User: The target here is the signal recognition particle 19 kDa protein from an unclassified Candidatus Bathyarchaeota archaeon, possibly only one domain of it, and the binder is an antibody Fv. What part of the target does the binder face? These are the sequences, numbered sequentially along each chain.
Target: MKRINGLVIWPAYIDSNKSRSQGRRIPRKLAVKAPKLDEIAKAAKELGFTPKIYPEKAYPRAPYEKSGVVIVTGKIKKTDFIKKLAAKILEARQARERFK
Starting Fv: VH: EVQLVESGGGLIQPGGSLRLSCAASGLKIRLYEISWVRQAPGKGLEWVSVIHANGRTEYADSVKGRFTISRDNSKNTLYLQMNSLRAEDTAVYYCARQYFSRFSWGQGTLVTVSS VL: DIQMTQSPSSLSASVGDRVTITCQASQDIYNFLNWYQQKPGKAPKLLIYDADILHTGVPSRFSGSGSGTDFTFTISSLQPEDIATYYCQQDIDDPYTFGQGTRLEIK

In silico complex, binder last:
Amino acid sequence: MKRINGLVIWPAYIDSNKSRSQGRRIPRKLAVKAPKLDEIAKAAKELGFTPKIYPEKAYPRAPYEKSGVVIVTGKIKKTDFIKKLAAKILEARQARERFK
Amino acid sequence: EVQLVESGGGLIQPGGSLRLSCAASGLKIRLYEISWVRQAPGKGLEWVSVIHANGRTEYADSVKGRFTISRDNSKNTLYLQMNSLRAEDTAVYYCARQYFSRFSWGQGTLVTVSS
Amino acid sequence: DIQMTQSPSSLSASVGDRVTITCQASQDIYNFLNWYQQKPGKAPKLLIYDADILHTGVPSRFSGSGSGTDFTFTISSLQPEDIATYYCQQDIDDPYTFGQGTRLEIK
């Protein structure tokens, strides 16, 4: 497993609206539709990591979109981490819908 | 429905120790960040401590070194061990899920530190 | 630590009035801002999270707006049961600091 300080999390990594060539890095069934930067940051904090939000950064594969990015510090395997982020975001969305 | 129930408050002399408990139902505390928040009589809310899902803890500067947050995941219970208590620690102590989703607050437990 | 400053510290208003409370953060907190209502002897009750999202079961007369450092909480038509102290809280980074509170009274 690779130890990463300053792990870079682009929204495309976990976006179910993106293809693998467009930057998605987890299975579409585990991904979340149009994840937002604040959701990514909140999920990372919930998991016990320290996020920093950079809202004007452009993802290299889609530079015109300027999706922003979240940078996370801590020891974690990147693939497991981004799957956990997606799961936390999905759970939070479902909990909000369930209380309506 | 998430429910949080605090217990363990009481009257204690300065320098004493006390352990608060927070029994949770409706969520598994090992998966969620949960905080202690306190409110001195007639005063505002003050965040005290948090334990994150991965077990990392953080403390307000006013309690760092004296208070320890912990949990027993098998009992679904959160704890706050309070040592070297001072008069300014007198407050109602709340266990709170106050972050992201699944929000809930307990009803609080009163800790009075008085000579 | 991120300081949260509420204004005003207290206010009086009549039933039916529009009430506005502001909250200012000492640094950019994006939309990581919650609003709570607390009645005497009770635990705080979440009204609004993520700056402008109404929590389940909260009446629609309550609303929030803002982002970055400046935030506004509004009661569109004050009701007698809205007498309480109101707090903002940032949740971007620990310690998750609260504003000092705004005590709302009916004239």
């Amino acid at each position: 497993m690779k130890r990463i300080n300053g792990l870079v999390i682009w929204p495309a990594y976990i976006d179910s609206n993106k293809s693998r060539s467009q930057g998605r890095r987890i299975p579409r069934k585990l991904a979340v539709k149009a994840p937002k930067l604040d959701e990514i940051a909140k999920a990372a904090k919930e998991l016990g990591f320290t996020p920093k939000i950079y809202p004007e950064k452009a993802y290299p594969r889609a530079p015109y979109e300027k999706s922003g990015v979240v940078i996370v510090t801590g020891k974690i395997k990147k693939t497991d981490f981004i799957k956990k982020l997606a799961a936390k975001i999905l759970e939070a969305r479902q909990a909000r819908e369930r209380f309506k | 429905e998430v429910q949080l129930v605090e217990s363990g408050g009481g009257l204690i002399q300065p320098g004493g120790s006390l352990r608060l408990s927070c029994a949770a139902s409706g969520l598994k505390i090992r998966l969620y960040e949960i905080s202690w928040v306190r409110q001195a009589p007639g005063k505002g809310l003050e965040w005290v401590s948090v334990i994150h899902a991965n077990g990392r803890t953080e403390y307000a500067d006013s309690v760092k070194g004296r208070f320890t947050i912990s949990r027993d995941n098998s009992k679904n219970t959160l704890y706050l061990q309070m040592n070297s208590l001072r008069a300014e620690d007198t407050a109602v102590y709340y266990c709170a899920r106050q972050y992201f989703s699944r929000f809930s607050w307990g009803q609080g437990t009163l800790v009075t530190v008085s000579s | 630590d991120i300081q949260m400053t509420q204004s005003p510290s207290s206010l009086s208003a009549s039933v039916g009035d529009r009430v506005t409370i502001t909250c200012q953060a000492s640094q950019d907190i994006y939309n990581f801002l919650n609003w709570y209502q607390q009645k005497p002897g009770k635990a705080p009750k979440l009204l609004i999270y993520d700056a402008d999202i109404l929590h389940t079961g909260v009446p629609s007369r309550f609303s929030g707006s803002g982002s970055g450092t400046d935030f506004t909480f509004t009661i569109s038509s004050l009701q007698p049961e809205d007498i309480a102290t109101y707090y903002c809280q940032q949740d971007i980074d620990d310690p998750y600091t609260f504003g000092q509170g705004t005590r709302l009274e009916i004239k």

Advisor: It faces a mostly helical surface. Target Asp38, Ala41, Lys42, Lys45 and Glu46 lie on one helical stretch, and Lys88, Glu91, Ala92 and Arg96 on another. Beside them are a loop at Gly48 and Phe49 and a strand running through Lys52 and Ile53. The site is therefore rich in charge, with small greasy patches between. All structures and binding outcomes discussed here are computational estimates; none has been measured.

User: Take VL Tyr30→Phe with VL Ile53→Arg. Tyr30, in CDR-L1, packs on target Ile53 and Pro55, and its side chain hydrogen-bonds to the backbone of Ile53. VL Ile53, in CDR-L2, has no steady contact. Is it true, as my colleague thinks, that this double variant is predicted to bind more poorly than the start?

Advisor: No, it is predicted to bind more strongly, and both mutations carry forward into the running best. Phe30 gives up the hydrogen bond but keeps the packing. Arg53 now packs on target Arg96, despite the like charges. That added contact may help, though the pair doesn't show which mutation matters.

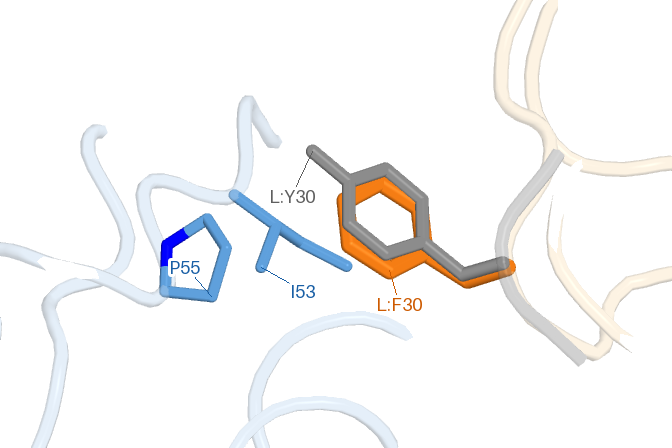
VL Tyr30→Phe beside target Ile53 and Pro55, with the old side chain in gray, the new one in orange and target residues in blue. In every panel, a dashed line is a polar contact in that particular model; some don't hold up in repeat predictions, and the text doesn't count them.

User: Next, VH Leu31→Phe with VL Asp50→Glu. Is this pair predicted to strengthen the binding of the binder to the target?

Advisor: In the running best, Leu31 of CDR-H1 only grazes target Glu46, while Asp50 of CDR-L2 forms a salt bridge with Lys42. No, binding is predicted to get much weaker, and the running best stays. The model finds no reliable placement for this variant, so there are no new contacts to read. Glu keeps the negative charge but is longer than Asp, which may suit this spot less well. The larger Phe31 could equally be at fault.

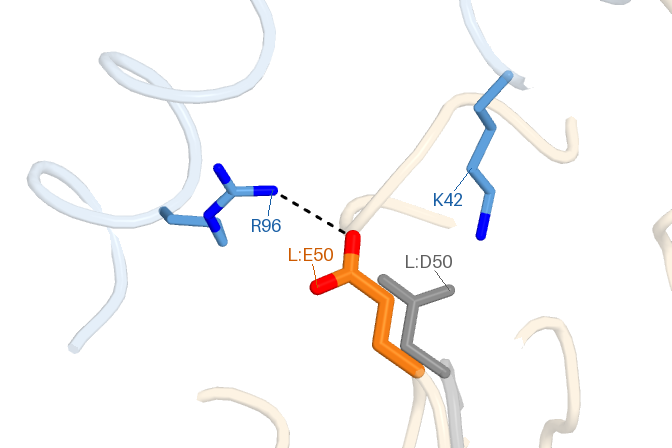
VL Asp50→Glu near target Lys42 and Arg96.

User: What is the expected binding outcome of VL Phe32→Leu together with VL Arg53→Tyr? Phe32, in CDR-L1, packs on target Lys42, Lys45 and Ile53, and Arg53 packs on Arg96.

Advisor: Probably strongly diminished binding, so neither mutation is kept. Again the predicted complex is too uncertain to give contacts. Leu is greasy but lacks the flat aromatic ring of Phe, and losing that surface is a plausible cost. The change at Arg53 came along with it, so the blame can't be assigned.

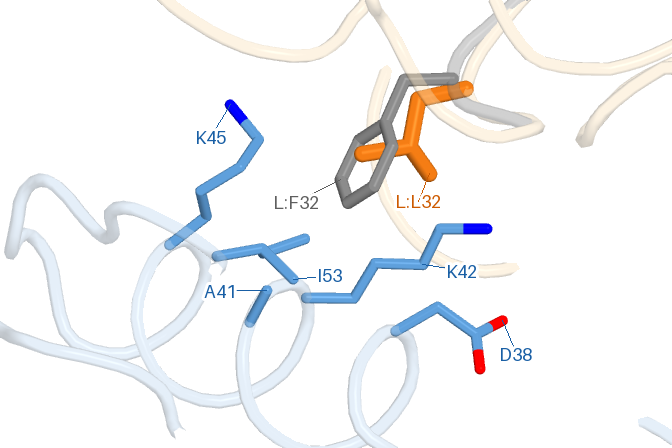
VL Phe32→Leu, laid onto the earlier design's pose, near target Asp38, Ala41, Lys42, Lys45 and Ile53.

User: I'm worried that VH His52→Arg plus VL Asp91→His might wreck binding. His52, in CDR-H2, packs on target Gly48, and Asp91, in CDR-L3, uses its backbone to hydrogen-bond Lys45. Should I be?

Advisor: No, the pair is predicted to enhance it, and both mutations join the running best. Arg52 still packs on Gly48, though it sits near the like-charged Lys45, and His91 keeps the backbone bond. Elsewhere, contacts disappear: the VH Glu33 salt bridge with Lys45, the VH Arg56 hydrogen bond to the Gly48 backbone, and VH Phe100 packing on Lys42. The contacts don't explain the gain.

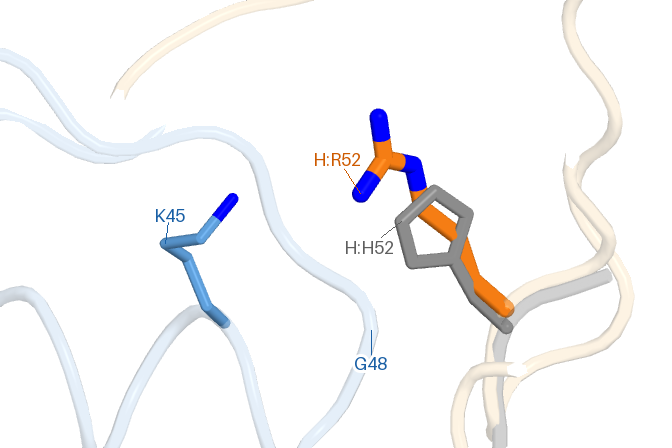
VH His52→Arg near target Lys45 and Gly48.

User: Would you please tell me where the variant with VH Arg56→Asn and VL Ile92→Tyr stands relative to the running best?

Advisor: Beforehand, Arg56 of CDR-H2 has only a marginal contact with target Gly48, and Ile92 of CDR-L3 has little more with Lys45. The variant is predicted to be ahead, and both mutations carry forward. Asn56 touches Gly48 as lightly as Arg did. Tyr92 packs on target Ile53, its side chain hydrogen-bonds to the Ile53 backbone, and its own backbone bonds to Lys45. VL Phe32 also gains packing on Ala41 and Lys45. Tyr combines a ring with a polar hydroxyl, which probably suits this edge, though the pair was not separated.

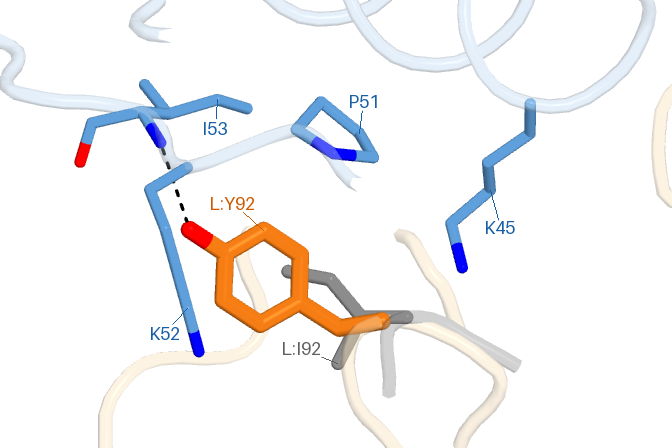
VL Ile92→Tyr near target Lys45, Pro51, Lys52 and Ile53.

User: Now VH Gln98→Glu with VL Arg53→Tyr. Gln98, in CDR-H3, barely reaches target Glu46, while Arg53 packs on Arg96. My colleague expects poorer binding than the running best. Is that the prediction?

Advisor: Yes, your colleague's view matches the prediction, and the running best is unchanged. Tyr53 does well locally, packing on Arg96 and hydrogen-bonding to it. Glu98, however, brings a negative charge close to Glu46, and VL Phe32 loses its packing on Lys45. Repulsion between the two acids is a likely contributor, but not an isolated one.

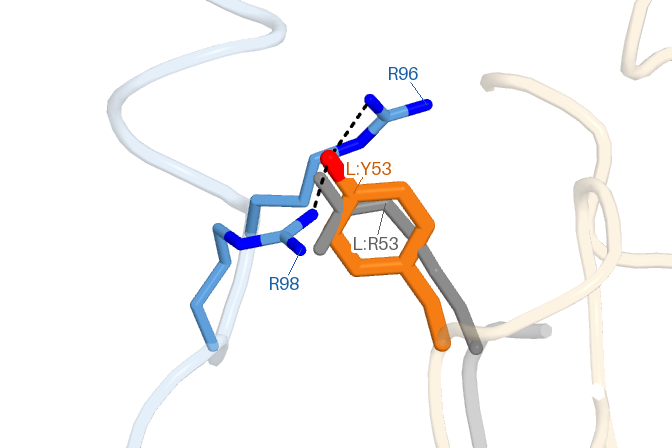
VL Arg53→Tyr near target Arg96 and Arg98.

User: Is VH Asn54→Gln with VH Tyr99→Phe predicted to strengthen the binding? In the running best, the Asn54 side chain in CDR-H2 hydrogen-bonds to the backbone of target Gly48 and packs there, and Tyr99 in CDR-H3 hydrogen-bonds to Glu91.

Advisor: No, binding is predicted to stay about the same, and the pair is not carried forward. Gln54 instead hydrogen-bonds to the Leu47 backbone and packs on Gly48 and Phe49. Phe99, without a hydroxyl, loses the bond to Glu91 and makes only slight contact with Glu46 and Glu91. The wider reach of Gln may offset that loss.

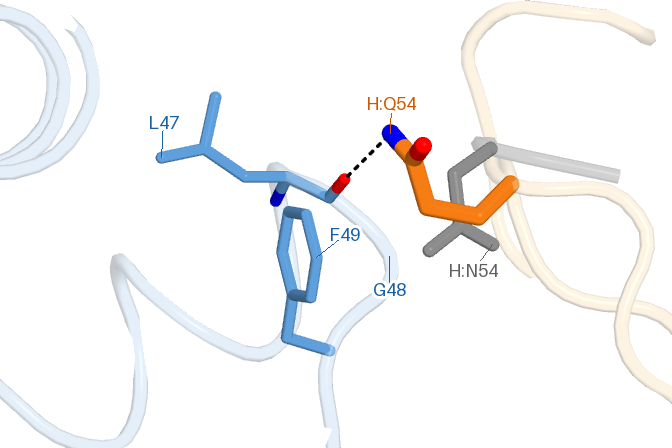
VH Asn54→Gln near target Leu47, Gly48 and Phe49.

User: What is the expected outcome of VL Phe30→Trp with VL Tyr49→Leu?

Advisor: The old Phe30 packs on target Ile53 and Pro55, and Tyr49, a framework residue, makes slight contact with Arg96. The outcome is probably badly diminished binding, so the running best stands. No dependable pose emerges, and so no new contacts can be described. Trp is bulkier than Phe and may not fit, but the loss of the Tyr49 ring is also a candidate.

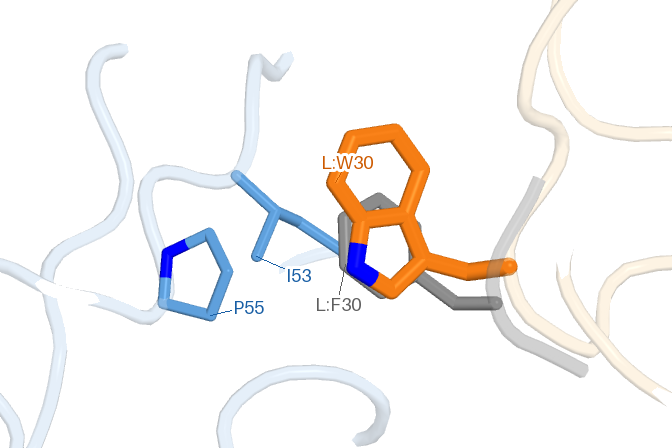
VL Phe30→Trp near target Ile53 and Pro55.

User: I'm worried VH Asn54→Ser plus VH Tyr99→Met might wreck binding. Asn54 has its side-chain bond to the Gly48 backbone, and Tyr99 its bond to Glu91. Should I be?

Advisor: Yes, binding is predicted to worsen, and neither mutation is kept. The whole pose shifts. Ser54 just skims Leu47 and Gly48, while Met99 packs on target Lys42, Lys45 and Glu46. VH Leu31 gains a backbone bond to Lys88, and VH Tyr32 packs on and hydrogen-bonds to Glu91. In exchange, VH Phe100 loses its backbone bond to Glu46 and its packing on Glu46 and Glu91. Ser is probably too short to replace Asn here, though the shift blurs the cause.

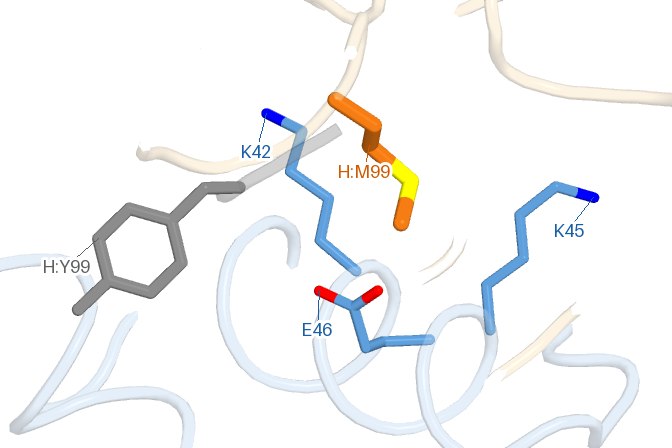
VH Tyr99→Met, with the old binder laid onto the new pose, near target Lys42, Lys45 and Glu46.

User: Where is VL Arg53→Trp with VL Tyr92→Met expected to stand relative to the running best? Arg53 packs on target Arg96. Tyr92 packs on Ile53, bonds to the Ile53 backbone through its side chain, and bonds to Lys45 through its backbone.

Advisor: Behind it, by prediction, so both mutations are dropped. Trp53 still packs on Arg96. Met92 keeps the backbone bond to Lys45 but loses both contacts with Ile53, and VL Phe32 loses its packing on Ala41. Met has neither ring nor hydroxyl, which probably accounts for part of the loss.

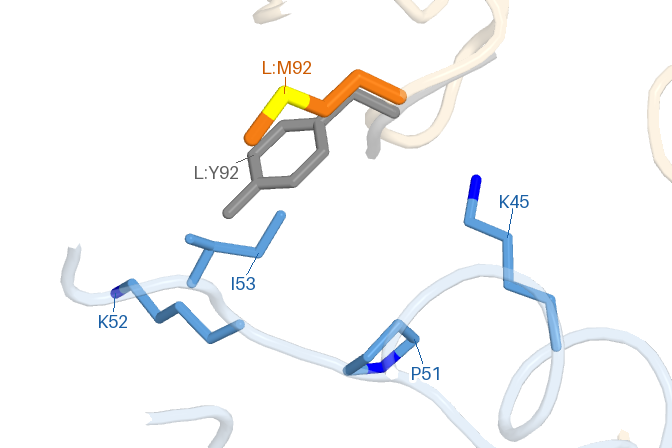
VL Tyr92→Met near target Lys45, Pro51, Lys52 and Ile53.

User: My colleague thinks VH Lys28→Ser with VH Arg52→Tyr is predicted to fall behind the running best. Is that so?

Advisor: Lys28, in CDR-H1, has no steady contact with the target, and Arg52 packs on Gly48. Yes, your colleague is right: the predicted drop in binding is large, and the running best remains. The variant has no trustworthy pose, so the contacts can't explain the result. Both mutations remove a positive charge, but whether that matters is unresolved.

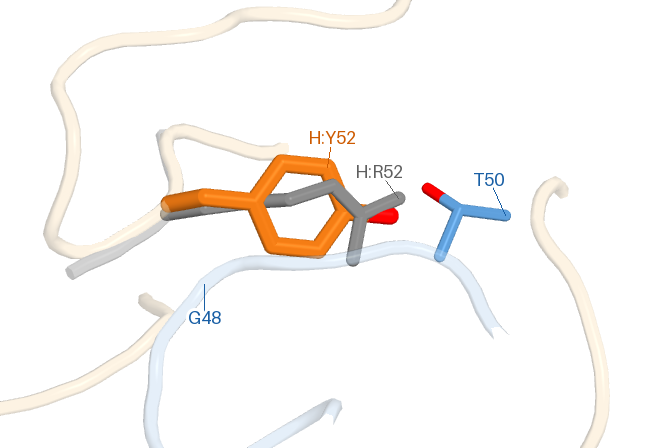
VH Arg52→Tyr, laid onto the earlier design's pose, near target Gly48 and Thr50.

User: Is VH Phe100→Asn with VH Ser101→Asn predicted to strengthen binding? Phe100, in CDR-H3, packs on target Glu46, Lys88, Glu91 and Ala92, and its backbone bonds to Glu46. Ser101 has faint contact with Lys42 and Glu46.

Advisor: No, binding is predicted to become far weaker, and the pair is discarded. Asn100 packs only on Ala92 and loses the backbone bond. Asn101 lightly touches Arg96, and VL Tyr96 gains packing on Lys45. The small, polar Asn probably can't replace the broad greasy surface of Phe, though Ser101 changed too.

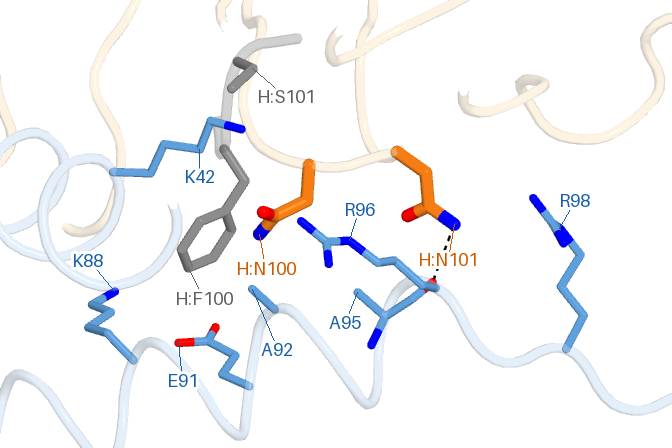
VH Phe100→Asn and Ser101→Asn near target Lys42, Lys88, Glu91, Ala92, Ala95, Arg96 and Arg98.

User: What is the expected outcome of VL Phe32→Leu with VL Tyr92→Phe? Phe32 now packs on target Asp38, Ala41, Lys42, Lys45 and Ile53, and Tyr92 has the Ile53 and Lys45 contacts you described.

Advisor: Probably much diminished binding, leaving the running best in place. The model can't settle on a pose. Leu32 removes an aromatic ring and Phe92 removes a hydroxyl, and either loss could hurt. This is the second losing pair to contain Phe32→Leu, which strengthens the suspicion without proving it.

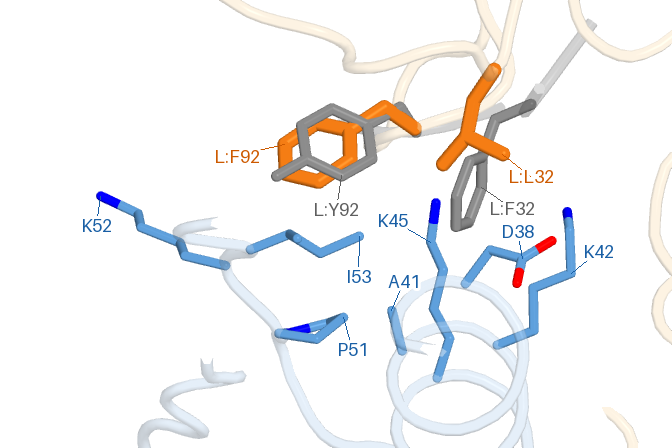
VL Phe32→Leu and Tyr92→Phe near target Asp38, Ala41, Lys42, Lys45, Pro51, Lys52 and Ile53.

User: I'm worried VL Thr56→Gln plus VL Tyr92→Arg might wreck binding. Thr56, in CDR-L2, hardly meets target Phe99, but Tyr92 is well engaged with Ile53 and Lys45. Should I be?

Advisor: Yes, binding is predicted to worsen greatly, and the running best is kept. Gln56 gains packing on Phe99. Arg92 retains only the backbone bond to Lys45 and loses Ile53. Packing also goes from VL Asn31 on Asp38, VL Phe32 on Lys45 and VL Asp50 on Lys42. A positive side chain beside a lysine-bearing surface is probably unwelcome.

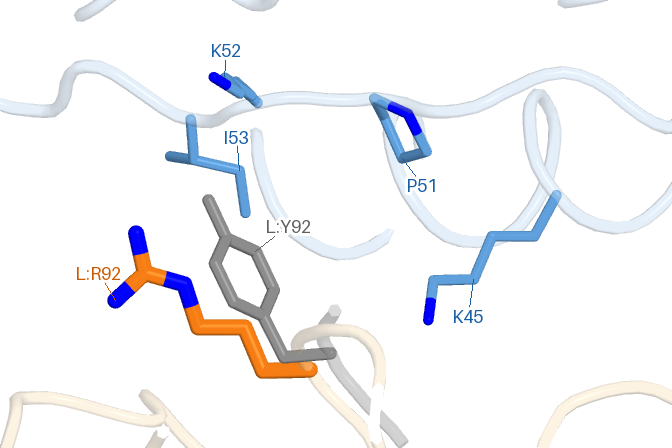
VL Tyr92→Arg near target Lys45, Pro51, Lys52 and Ile53.

User: Where is VH Asn54→Pro with VH Tyr99→Pro expected to stand? The old residues hydrogen-bond to the target's Gly48 backbone and Glu91, respectively.

Advisor: Far behind the running best, by prediction, so neither is adopted. Pro54 packs on Phe49 and Pro99 on Glu46. VH Arg52 gains a hydrogen bond to Thr50 but loses its packing on Gly48, where VH Ala53 now packs and forms a backbone-to-backbone bond. VH Phe100 loses its backbone bond to Glu46 and its packing on Lys88. Proline's side chain can't hydrogen-bond, so both original bonds vanish, a likely part of the cost.

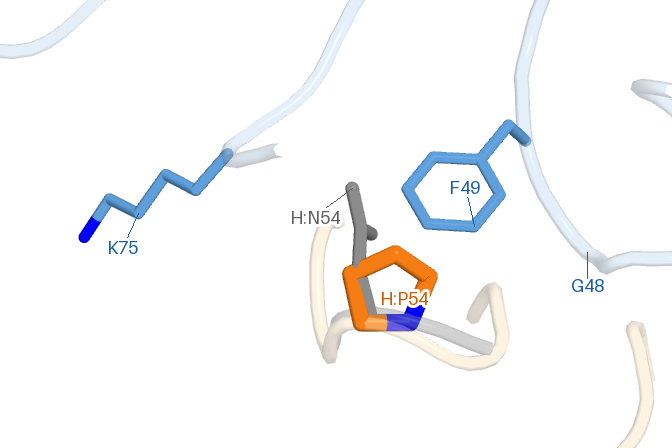
VH Asn54→Pro, with the old binder laid onto the new pose, near target Gly48, Phe49 and Lys75.

User: And VL Phe32→Tyr with VL Thr56→Tyr? Phe32 packs on target Asp38, Ala41, Lys42, Lys45 and Ile53, while Thr56 barely contacts Phe99. My colleague expects poorer binding than the running best. Does the prediction agree?

Advisor: Yes, it agrees, and by a large margin; the running best holds. Tyr32 gains a side-chain bond to the Asp38 backbone but no longer packs on Ala41 or Lys45. Tyr56 packs on Phe99. The lost packing may matter, but these contacts don't fully explain so large a drop.

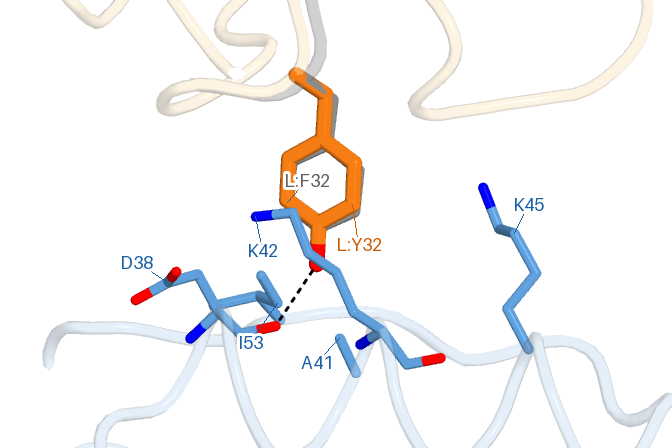
VL Phe32→Tyr near target Asp38, Ala41, Lys42, Lys45 and Ile53.

User: Which design is the overall best, then?

Advisor: It is the one carrying VH His52→Arg and Arg56→Asn, with VL Tyr30→Phe, Ile53→Arg, Asp91→His and Ile92→Tyr. It is predicted to bind far better than the start.
Final Fv: VH: EVQLVESGGGLIQPGGSLRLSCAASGLKIRLYEISWVRQAPGKGLEWVSVIRANGNTEYADSVKGRFTISRDNSKNTLYLQMNSLRAEDTAVYYCARQYFSRFSWGQGTLVTVSS VL: DIQMTQSPSSLSASVGDRVTITCQASQDIFNFLNWYQQKPGKAPKLLIYDADRLHTGVPSRFSGSGSGTDFTFTISSLQPEDIATYYCQQHYDDPYTFGQGTRLEIK

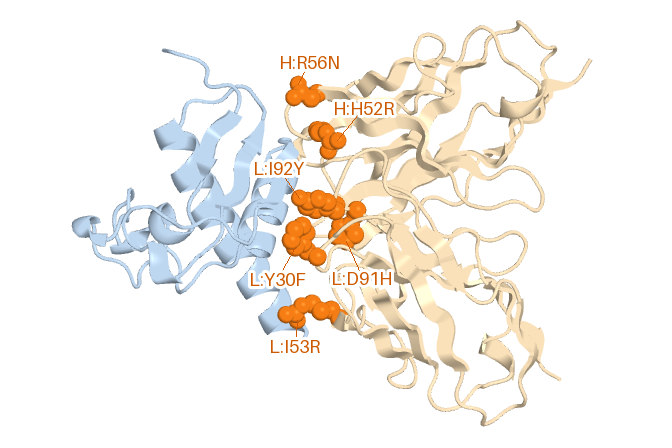
The whole final complex, with the target in pale blue, the binder in pale orange and the side chains that differ from the start as orange spheres.

User: What does this target want from a binder?

Advisor: The predictions favor an aromatic, greasy core ringed by well-matched polar contacts. VL Phe32 and VH Phe100 carry the most packing. Every pair that changed either one fell far behind, so keep Phe at both, bearing in mind that each had a partner mutation.

At VL 92, favor Tyr, which engages target Ile53 and Lys45; pairs with Met, Phe or Arg there all lost ground. At VL 30, Phe sits well against Ile53 and Pro55, while Trp appeared in a failed pair. Keep VL Asp50 opposite Lys42, since even Glu came with a large loss.

At VH 54, favor an amide side chain that can reach the Gly48 loop: Asn and Gln came out level, while the pairs with Ser and Pro did worse. At VH 99, Tyr bonds to Glu91, yet Phe was tolerated alongside Gln54; be wary of Pro and Met, though both were tried only with a change at VH 54. Arg at VH 52 and VL 53 came in with winning pairs, and replacing either one coincided with losses, though the contacts explain little of this.

VL Asn31, Asp93 and Tyr96 also make polar contacts, with Asp38 and Lys42, Lys52, and Lys45 respectively. They were never varied, so keeping them is the cautious choice. Finally, acid near Glu46 is probably best avoided, and don't count on a new contact at the rim, such as VL 56 on Phe99, to make up for losses in the core.